Student: The target is a DUF6980 domain-containing protein from Kribbella flavida: MSDQCCDMMRNAIEVDDIPVFYRPRFRTWVLEQQDGLNTRWRLEYCPWCGVKLPSSLSEEWMTEMNRRGFGPRAQDDDLPADLLDDRWWKALGL

The starting nanobody, numbered sequentially like the target, is: QVQLVESGGGLVQAGGSLRLSCTASGRIESIYRLAWFRQAPGKEREFLATVLWRSGITYYMDSVKGRFTISRDKGKNTVYLQMDSLKPEDTAVYYCTARDIEDGEREYWGQGTQVTVSS

Modelled complex:
């Protein structure tokens, strides 16, 4: 259950099929470019209500992986399940 | 798309030093880390060092710690690998990589630059 910032974002995703996605592992909202290549652009602000959206946790994720002893090339199959969704950063109070 | 161009490779005597450079262009705003790998003939690619773009935090493999230093210059969109006390076993093609976790978790690779260390 995602907590969208406004009704217009919710409607764009649910009704108008706009390719905006929430990515729980890194706490980012992204817009998918419809170029057949899965290019994604992080949204810094909601394009409808203008609120600032959460910053990416990609560097914090790398720091946490390293703290737990995983190398920078560890595969998802090698990682604890909580590092693959929002649990790792919620546990850290982020 | 992100393009990475390495430079600074060459032939050097054992005990010498080289500084490799890697300049990123294109959609660089979403890159969160850059790294150096190498591949010696007949061997698998070997991770060497990485730098987190925003924070500047670095990580090194034990095999190069103390001899190699990774750094970045955000104003030039460039990452460096300073290689000191070079040994013949450091002979390899050195690759710069960048990871864009926002762009489908893509990893971009340069074409590589040859480093040859003679005894």
């Amino acid at each position: 259950m995602s907590d969208q910032c406004c009704d217009m974002m919710r409607n764009a995703i649910e009704v108008d099929d706009i390719p905006v996605f929430y990515r729980p592992r890194f706490r980012t909202w992204v817009l998918e470019q419809q170029d057949g290549l899965n290019t994604r652009w992080r949204l810094e602000y909601c394009p409808w209500c203008g609120v600032k959206l959460p910053s990416s946790l990609s560097e914090e994720w790398m720091t946490e992986m390293n703290r737990r002893g995983f190398g920078p090339r560890a595969q998802d199959d090698d990682l604890p399940a909580d590092l693959l969704d929002d649990r790792w950063w919620k546990a850290l109070g982020l | 798309q992100v393009q990475l161009v390495e430079s600074g490779g060459g032939l050097v005597q054992a005990g010498g030093s080289l500084r490799l450079s890697c300049t990123a262009s294109g959609r660089i705003e979403s890159i969160y880390r850059l790294a150096w790998f190498r591949q010696a003939p007949g061997k698998e690619r070997e991770f060497l060092a990485t730098v987190l773009w925003r924070s500047g935090i670095t990580y090194y493999m034990d095999s190069v710690k103390g001899r190699f230093t990774i750094s970045r210059d955000k104003g030039k969109n460039t990452v460096y690998l300073q290689m000191d006390s070079l040994k013949p076993e450091d002979t390899a093609v050195y690759y710069c990589t960048a990871r864009d976790i926002e762009d489908g978790e893509r990893e971009y690779w340069g074409q590589g630059t040859q480093v040859t260390v003679s005894s």

Tutor: Every structure and outcome here is a model's prediction, not a laboratory measurement.

Student: In the binder, R33 touches target M62 and the P72 backbone, near the like-charged R73, while R54 contacts target E59 and salt-bridges E60. Is R33->L/R54->H predicted to bind better?

Tutor: Yes, and it becomes the parent. L33 keeps M62 and H54 keeps a backbone hydrogen bond to E59, while binder T50 and R99 pick up target P72. Relief of repulsion near R73 may outweigh the lost salt bridge, but neither substitution is isolated.

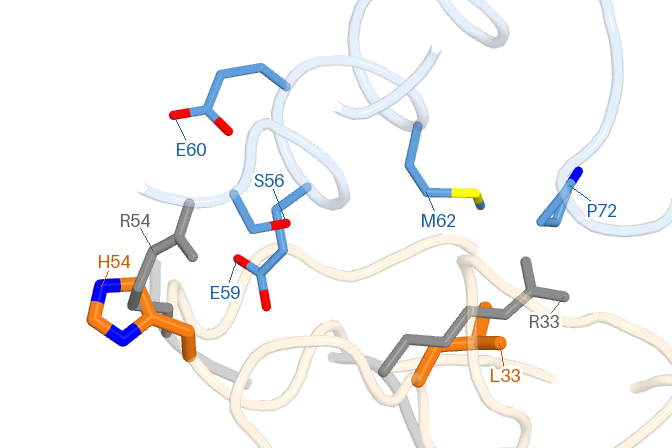
R33->L/R54->H near target E59, E60, M62 and P72, with old side chains gray, new ones orange and target residues blue. Each close-up shows one of several predicted models, with close polar atoms joined by dashes; the description keeps to bonds found in a majority of the models.

Student: In CDR1, E29 has no steady contact, S30 grazes target R42 and E59, I31 rests on target S58, and L33 on M62. Does E29->D/S30->D/I31->T/L33->R leave binding unchanged?

Tutor: No, predicted binding goes up, and this is the new parent. D29 salt-bridges target R42, a plausible source of the gain. D30 and T31 keep their predecessors' contacts, and R33 regains the P72 backbone, now without the close approach to R73.

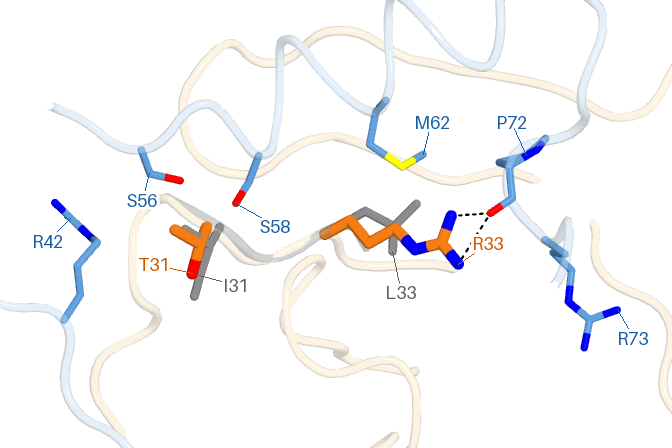
I31->T/L33->R with target S58, M62, P72 and R73.

Student: Binder T31 touches target S58, and I101 in CDR3 lies against target S58, E59, W61 and M62. Is T31->D/I101->R likely to gain or lose affinity?

Tutor: Likely to lose a great deal, with no reliable pose found. A charge at 101 probably suits the greasy tryptophan and methionine on that helix poorly, though D31 may contribute.

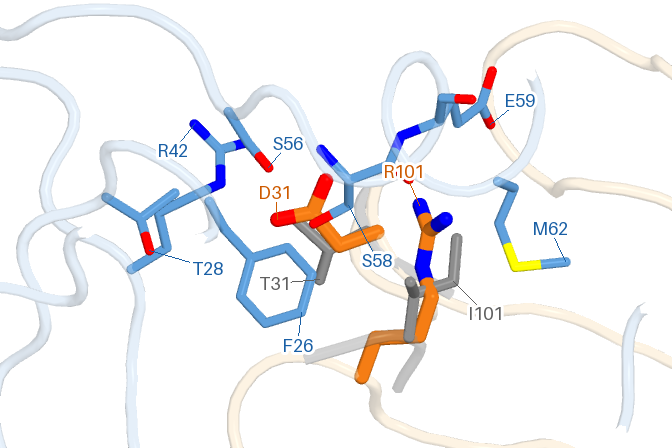
T31->D/I101->R laid onto the parent's pose, near target S58, E59 and M62.

Student: Binder R106 hydrogen-bonds to the target's L37 backbone. How would T31->P/R106->Y, also changing the residue against target S58, affect the interaction?

Tutor: It is predicted to weaken it greatly. P31 only brushes S58, Y106 finds no steady partner, and the salt bridge to target R42 passes from D29 to D30. Proline may distort CDR1.

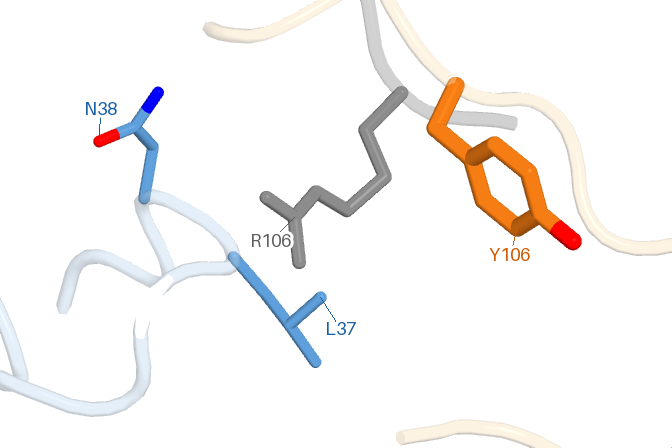
R106->Y beside target L37 and N38.

Student: In CDR2, L52 packs against target E59 and M62, and H54 makes a backbone hydrogen bond with E59. Verdict on L52->G/H54->S?

Tutor: Strongly detrimental in the prediction. Neither new residue holds a contact, and binder W53 loses its bond to E59 too. Glycine probably leaves a gap and loosens the loop.

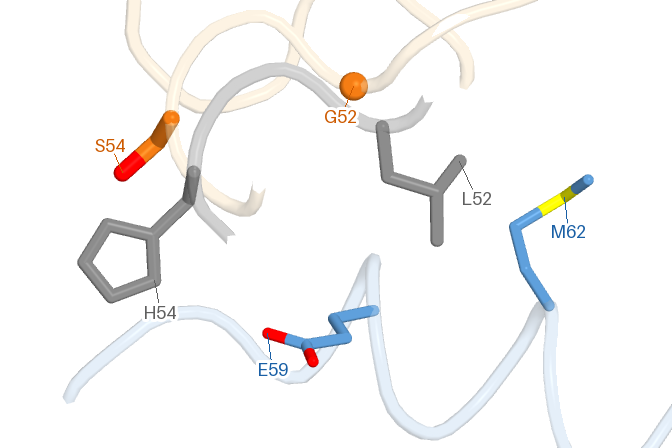
L52->G/H54->S with target E59 and M62.

Student: Binder D30 skims target R42 and E59, and binder Y59 leans on target N66 and P72. Is D30->F/Y59->F predicted to be the better binder?

Tutor: No, far worse. F30 reaches target R42 and S56, but F59 loses P72, and binder E102 stops packing against target T28. A bulky ring may crowd that polar patch, though the contacts hardly explain so large a drop.

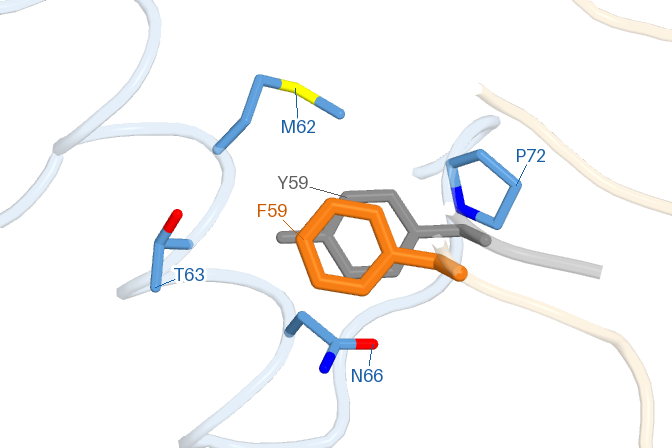
Y59->F with target M62, T63, N66 and P72.

Student: Binder D29 pairs with target R42, R33 touches target M62 and P72, L52 covers E59 and M62, and S55 hydrogen-bonds to E59. Does D29->Y/R33->V/L52->K/S55->H leave binding unchanged?

Tutor: No, predicted binding falls steeply, and the model cannot place the binder with confidence. The substitutions remove an acid, a hydroxyl and nonpolar packing together, so blame cannot be assigned.

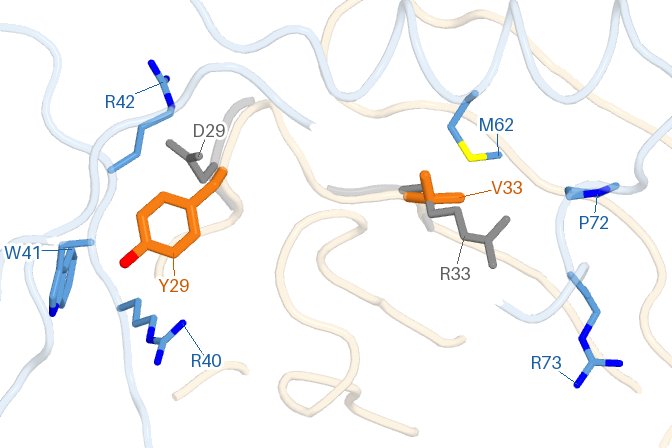
D29->Y/R33->V laid onto the parent's pose, near target R42, M62 and P72.

Student: What about L52->V/R106->Y, where the binder's leucine meets target E59 and M62 and its arginine bonds to target L37? Gain or loss?

Tutor: A large predicted loss, without a dependable pose. Valine may be too short to reach the helix, and tyrosine may not replace arginine's backbone bond.

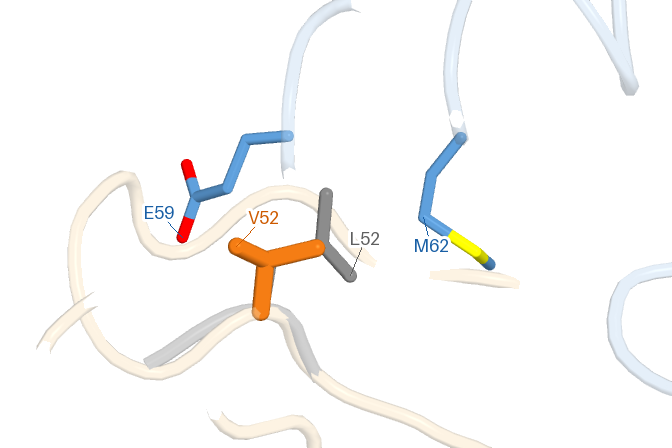
L52->V laid onto the parent's pose, beside target E59 and M62.

Student: Binder W53 and S55 bond to target E59, Y59 touches target N66 and P72, and I101 sits on the target's S58 to M62 stretch. How would W53->R/S55->L/Y59->L/I101->V change things?

Tutor: It would weaken predicted binding severely, and no convincing pose emerges. Losing the serine hydroxyl and shrinking two packing residues could each matter.

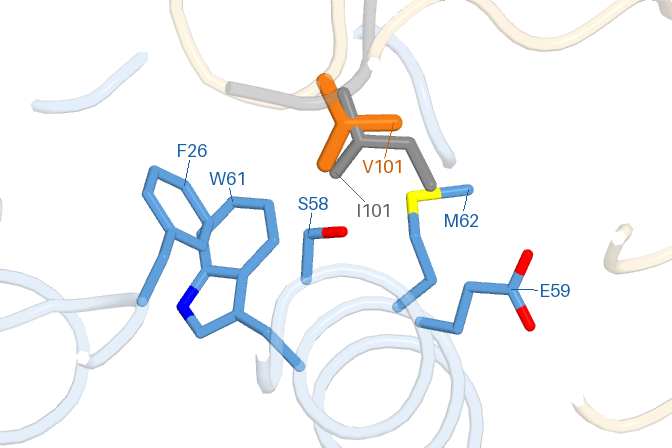
I101->V with target F26, S58, E59, W61 and M62.

Student: Binder L52 and I101 both touch target E59 and M62. Verdict on L52->V/I101->L?

Tutor: Highly detrimental, by prediction, with the pose left uncertain. Both residues stay aliphatic, so shape seems to count as well as hydrophobicity. Valine at 52 also appears in an earlier weak mutant, so L101 may not be responsible.

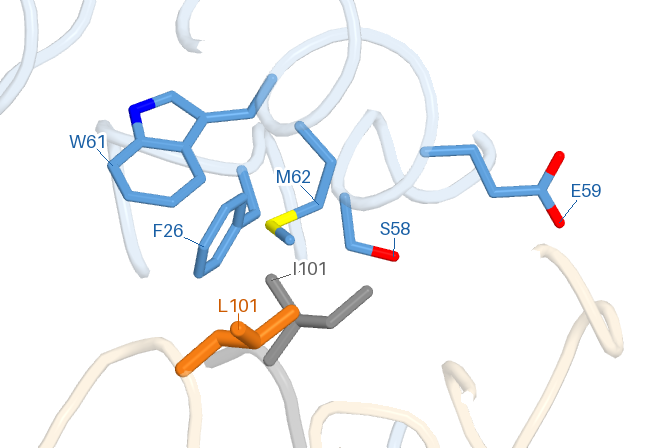
I101->L with target F26, S58, E59, W61 and M62.

Student: Binder E102 salt-bridges target R23, hydrogen-bonds to T28 and S56, and touches F26 and S58. Is Y59->F/I101->N/E102->D/R106->H, which also alters contacts with target N66, W61 and L37, predicted to be better?

Tutor: No, much worse. F59 and H106 keep their partners, but N101 retains only target M62, and D102 loses the salt bridge and T28. Aspartate probably lacks the reach, and asparagine the nonpolar surface.

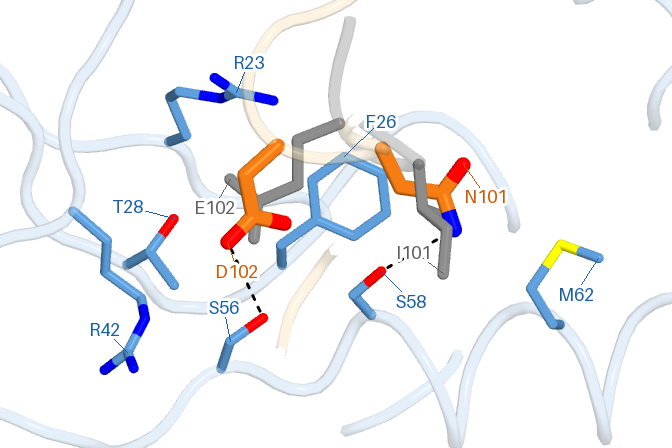
I101->N/E102->D near target R23, F26, T28, S56 and M62.

Student: Does E102->I/R106->Y, replacing the binder's partners for target R23 and L37, leave binding unchanged?

Tutor: No, predicted binding drops sharply, and no pose is trustworthy. Isoleucine's side chain can make neither a salt bridge nor hydrogen bonds, a likely cost, although Y106 also recurs in weak mutants.

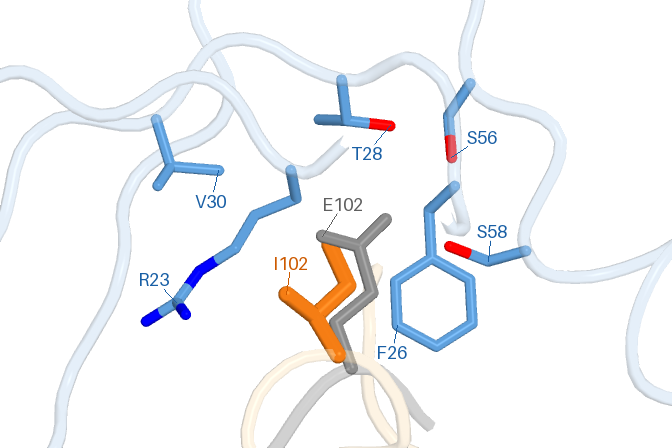
E102->I with target R23, F26, T28 and S56.

Student: Binder D30 sits loosely by target R42 and E59, and H54 has its backbone bond to E59. Is D30->T/H54->R likely to gain or lose affinity?

Tutor: Likely to gain, and it becomes the parent. T30 hydrogen-bonds to target R42, R54 salt-bridges both E59 and E60, and binder R106 adds the target's N38 backbone. Arginine appears to complement the acidic pair, though T30 may share the credit.

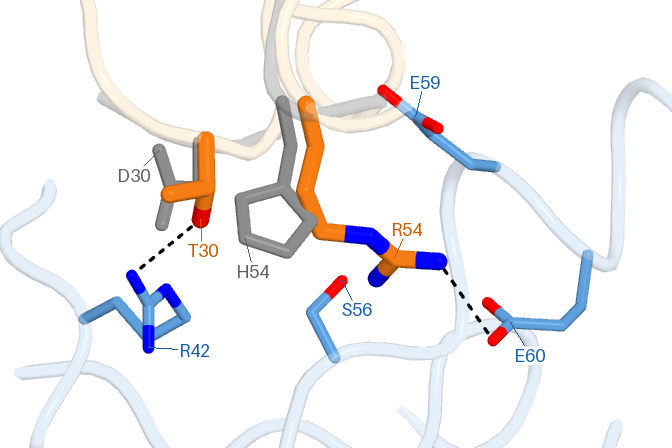
D30->T/H54->R with target R42, S56, E59 and E60.

Student: Binder I57 scarcely reaches target T63, while I101 nestles against target S58, E59, W61 and M62. How would I57->F/I101->E change the interaction?

Tutor: It is expected to weaken it greatly. F57 gains target N66, but E101 only grazes its neighbours. An acid probably fits badly between nonpolar side chains and the target's own E59.

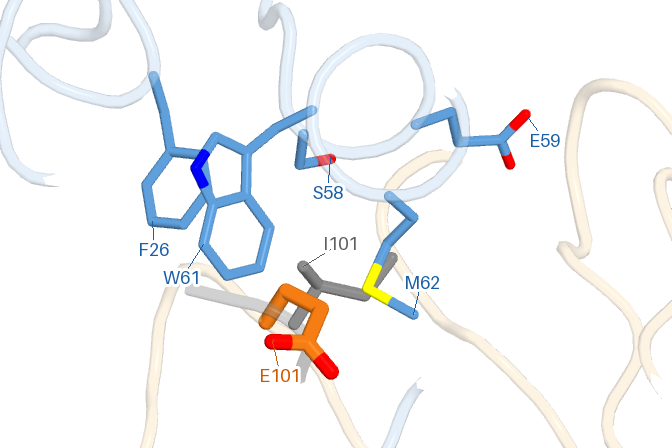
I101->E with target F26, S58, E59, W61 and M62.

Student: Verdict on D29->Q/I101->F, at the binder's salt bridge to target R42 and its contact with that same helix?

Tutor: Predicted to be very detrimental. Q29 trades R42 for target W41, and binder T30 and T31 lose their contacts. F101 still packs well, exchanging target E59 for F26, so the loosened CDR1 may matter as much as the larger ring.

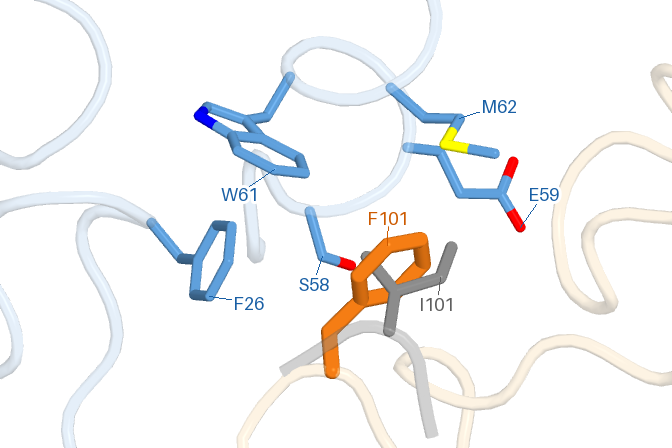
I101->F with target F26, S58, E59, W61 and M62.

Student: Binder T30 bonds to target R42, and E102 to target R23, T28 and S56. Is T30->D/E102->T predicted to bind better?

Tutor: No, far worse, and the pose shifts. D30 loses R42, while T102 keeps only F26 and a backbone bond to R23. Since an earlier parent carries D30, the missing glutamate is the likelier cause.

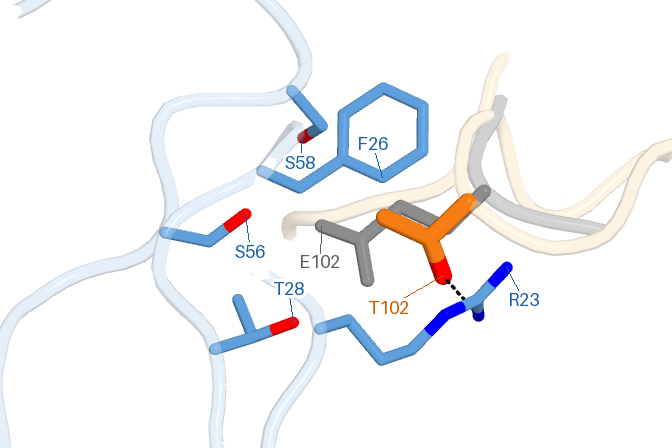
E102->T with target R23, F26, T28, S56 and S58.

Student: Binder R33 touches target M62 and the P72 backbone, and R106 bonds to the backbone of target L37 and N38. Does R33->Y/R106->N leave binding unchanged?

Tutor: Yes, predicted binding is about the same, so the parent stays. N106 has no lasting contact, but Y33 packs against M62 and P72 and hydrogen-bonds to target R73, while binder D103 salt-bridges target R23 and R40. These gains may offset the losses.

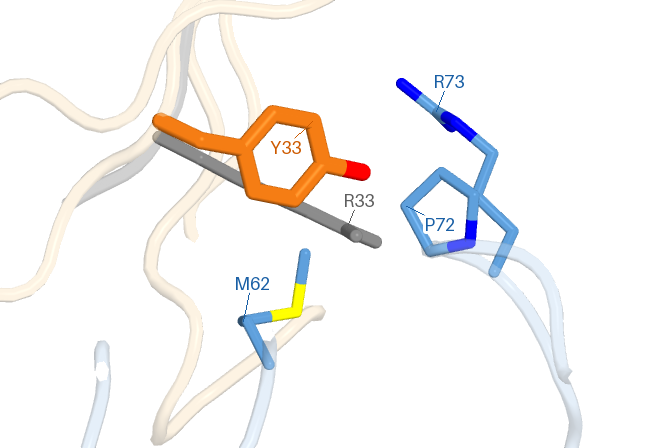
R33->Y with target M62, P72 and R73.

Student: Binder D29 pairs with target R42, and Y59 rests on target N66 and P72. Is D29->R/Y59->K likely to gain or lose affinity?

Tutor: Likely to lose heavily, with no credible pose. R29 would face another positive charge, and lysine probably cannot reproduce the ring's packing.

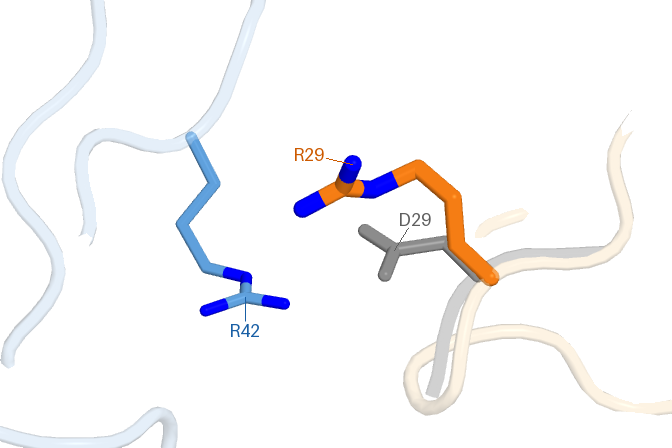
D29->R laid onto the parent's pose, beside target R42.

Student: Binder T31 touches target S58, and R54 salt-bridges target E59 and E60. How would T31->S/R54->W change the interaction?

Tutor: The prediction is a much weaker interaction, with no settled pose. Histidine at 54 is tolerated without those salt bridges, so tryptophan's bulk or the methyl lost at 31 may be involved.

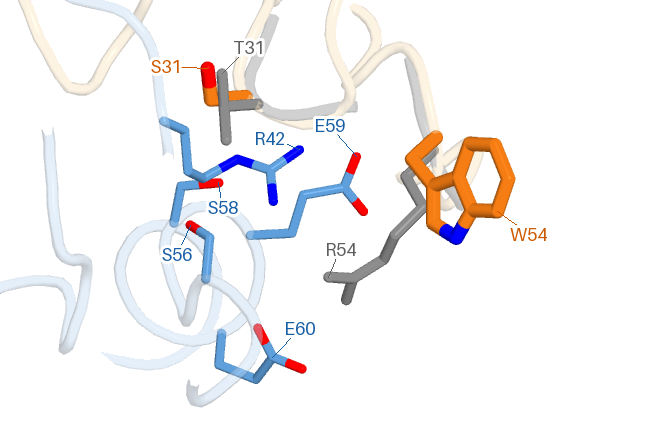
T31->S/R54->W laid onto the parent's pose, near target S58, E59 and E60.

Student: Which design comes out best?

Tutor: The parent formed by D30->T/H54->R. Its modelled interface is confident, and it is predicted to bind far better than the start. Because both arginines return, the net change is just E29->D/S30->T/I31->T, all in CDR1.

Its sequence is: QVQLVESGGGLVQAGGSLRLSCTASGRIDTTYRLAWFRQAPGKEREFLATVLWRSGITYYMDSVKGRFTISRDKGKNTVYLQMDSLKPEDTAVYYCTARDIEDGEREYWGQGTQVTVSS

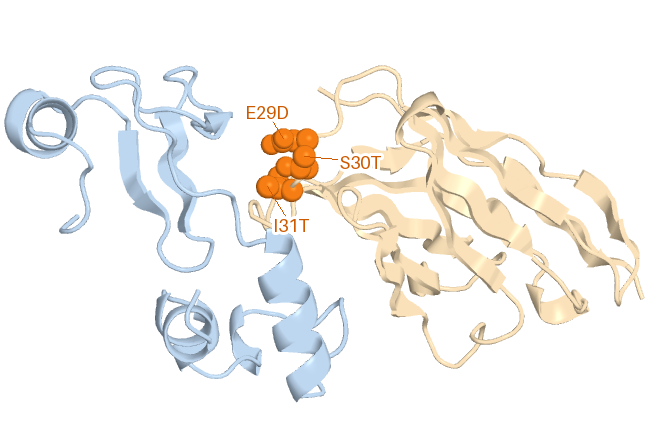
The final complex, with the target pale blue, the binder pale orange and side chains that differ from the start as orange spheres.

Student: What does this target want from a binder?

Tutor: The predictions favor close-fitting aliphatic side chains against the target helix around W61 and M62, supplied by binder L52 and I101, with complementary charges around them. Binder D29 and T30 engage target R42, while T31 rests on S58. Binder E102 has the charge and length to join target R23, T28 and S56. Binder R54 meets target E59 and E60, supported by S55, and Y59 covers target N66 and P72. Binder position 33 is more forgiving, accepting arginine, leucine or tyrosine, and R106 can give way to asparagine, at least alongside Y33.

The predictions disfavor charged or polar residues at binder 101, shrinking 52, shortening or neutralizing 102, giving up the acid at 29, and tyrosine at 106. Even conservative swaps in the nonpolar pair fare badly. Every mutant combines substitutions, however, so each single-position preference remains an inference.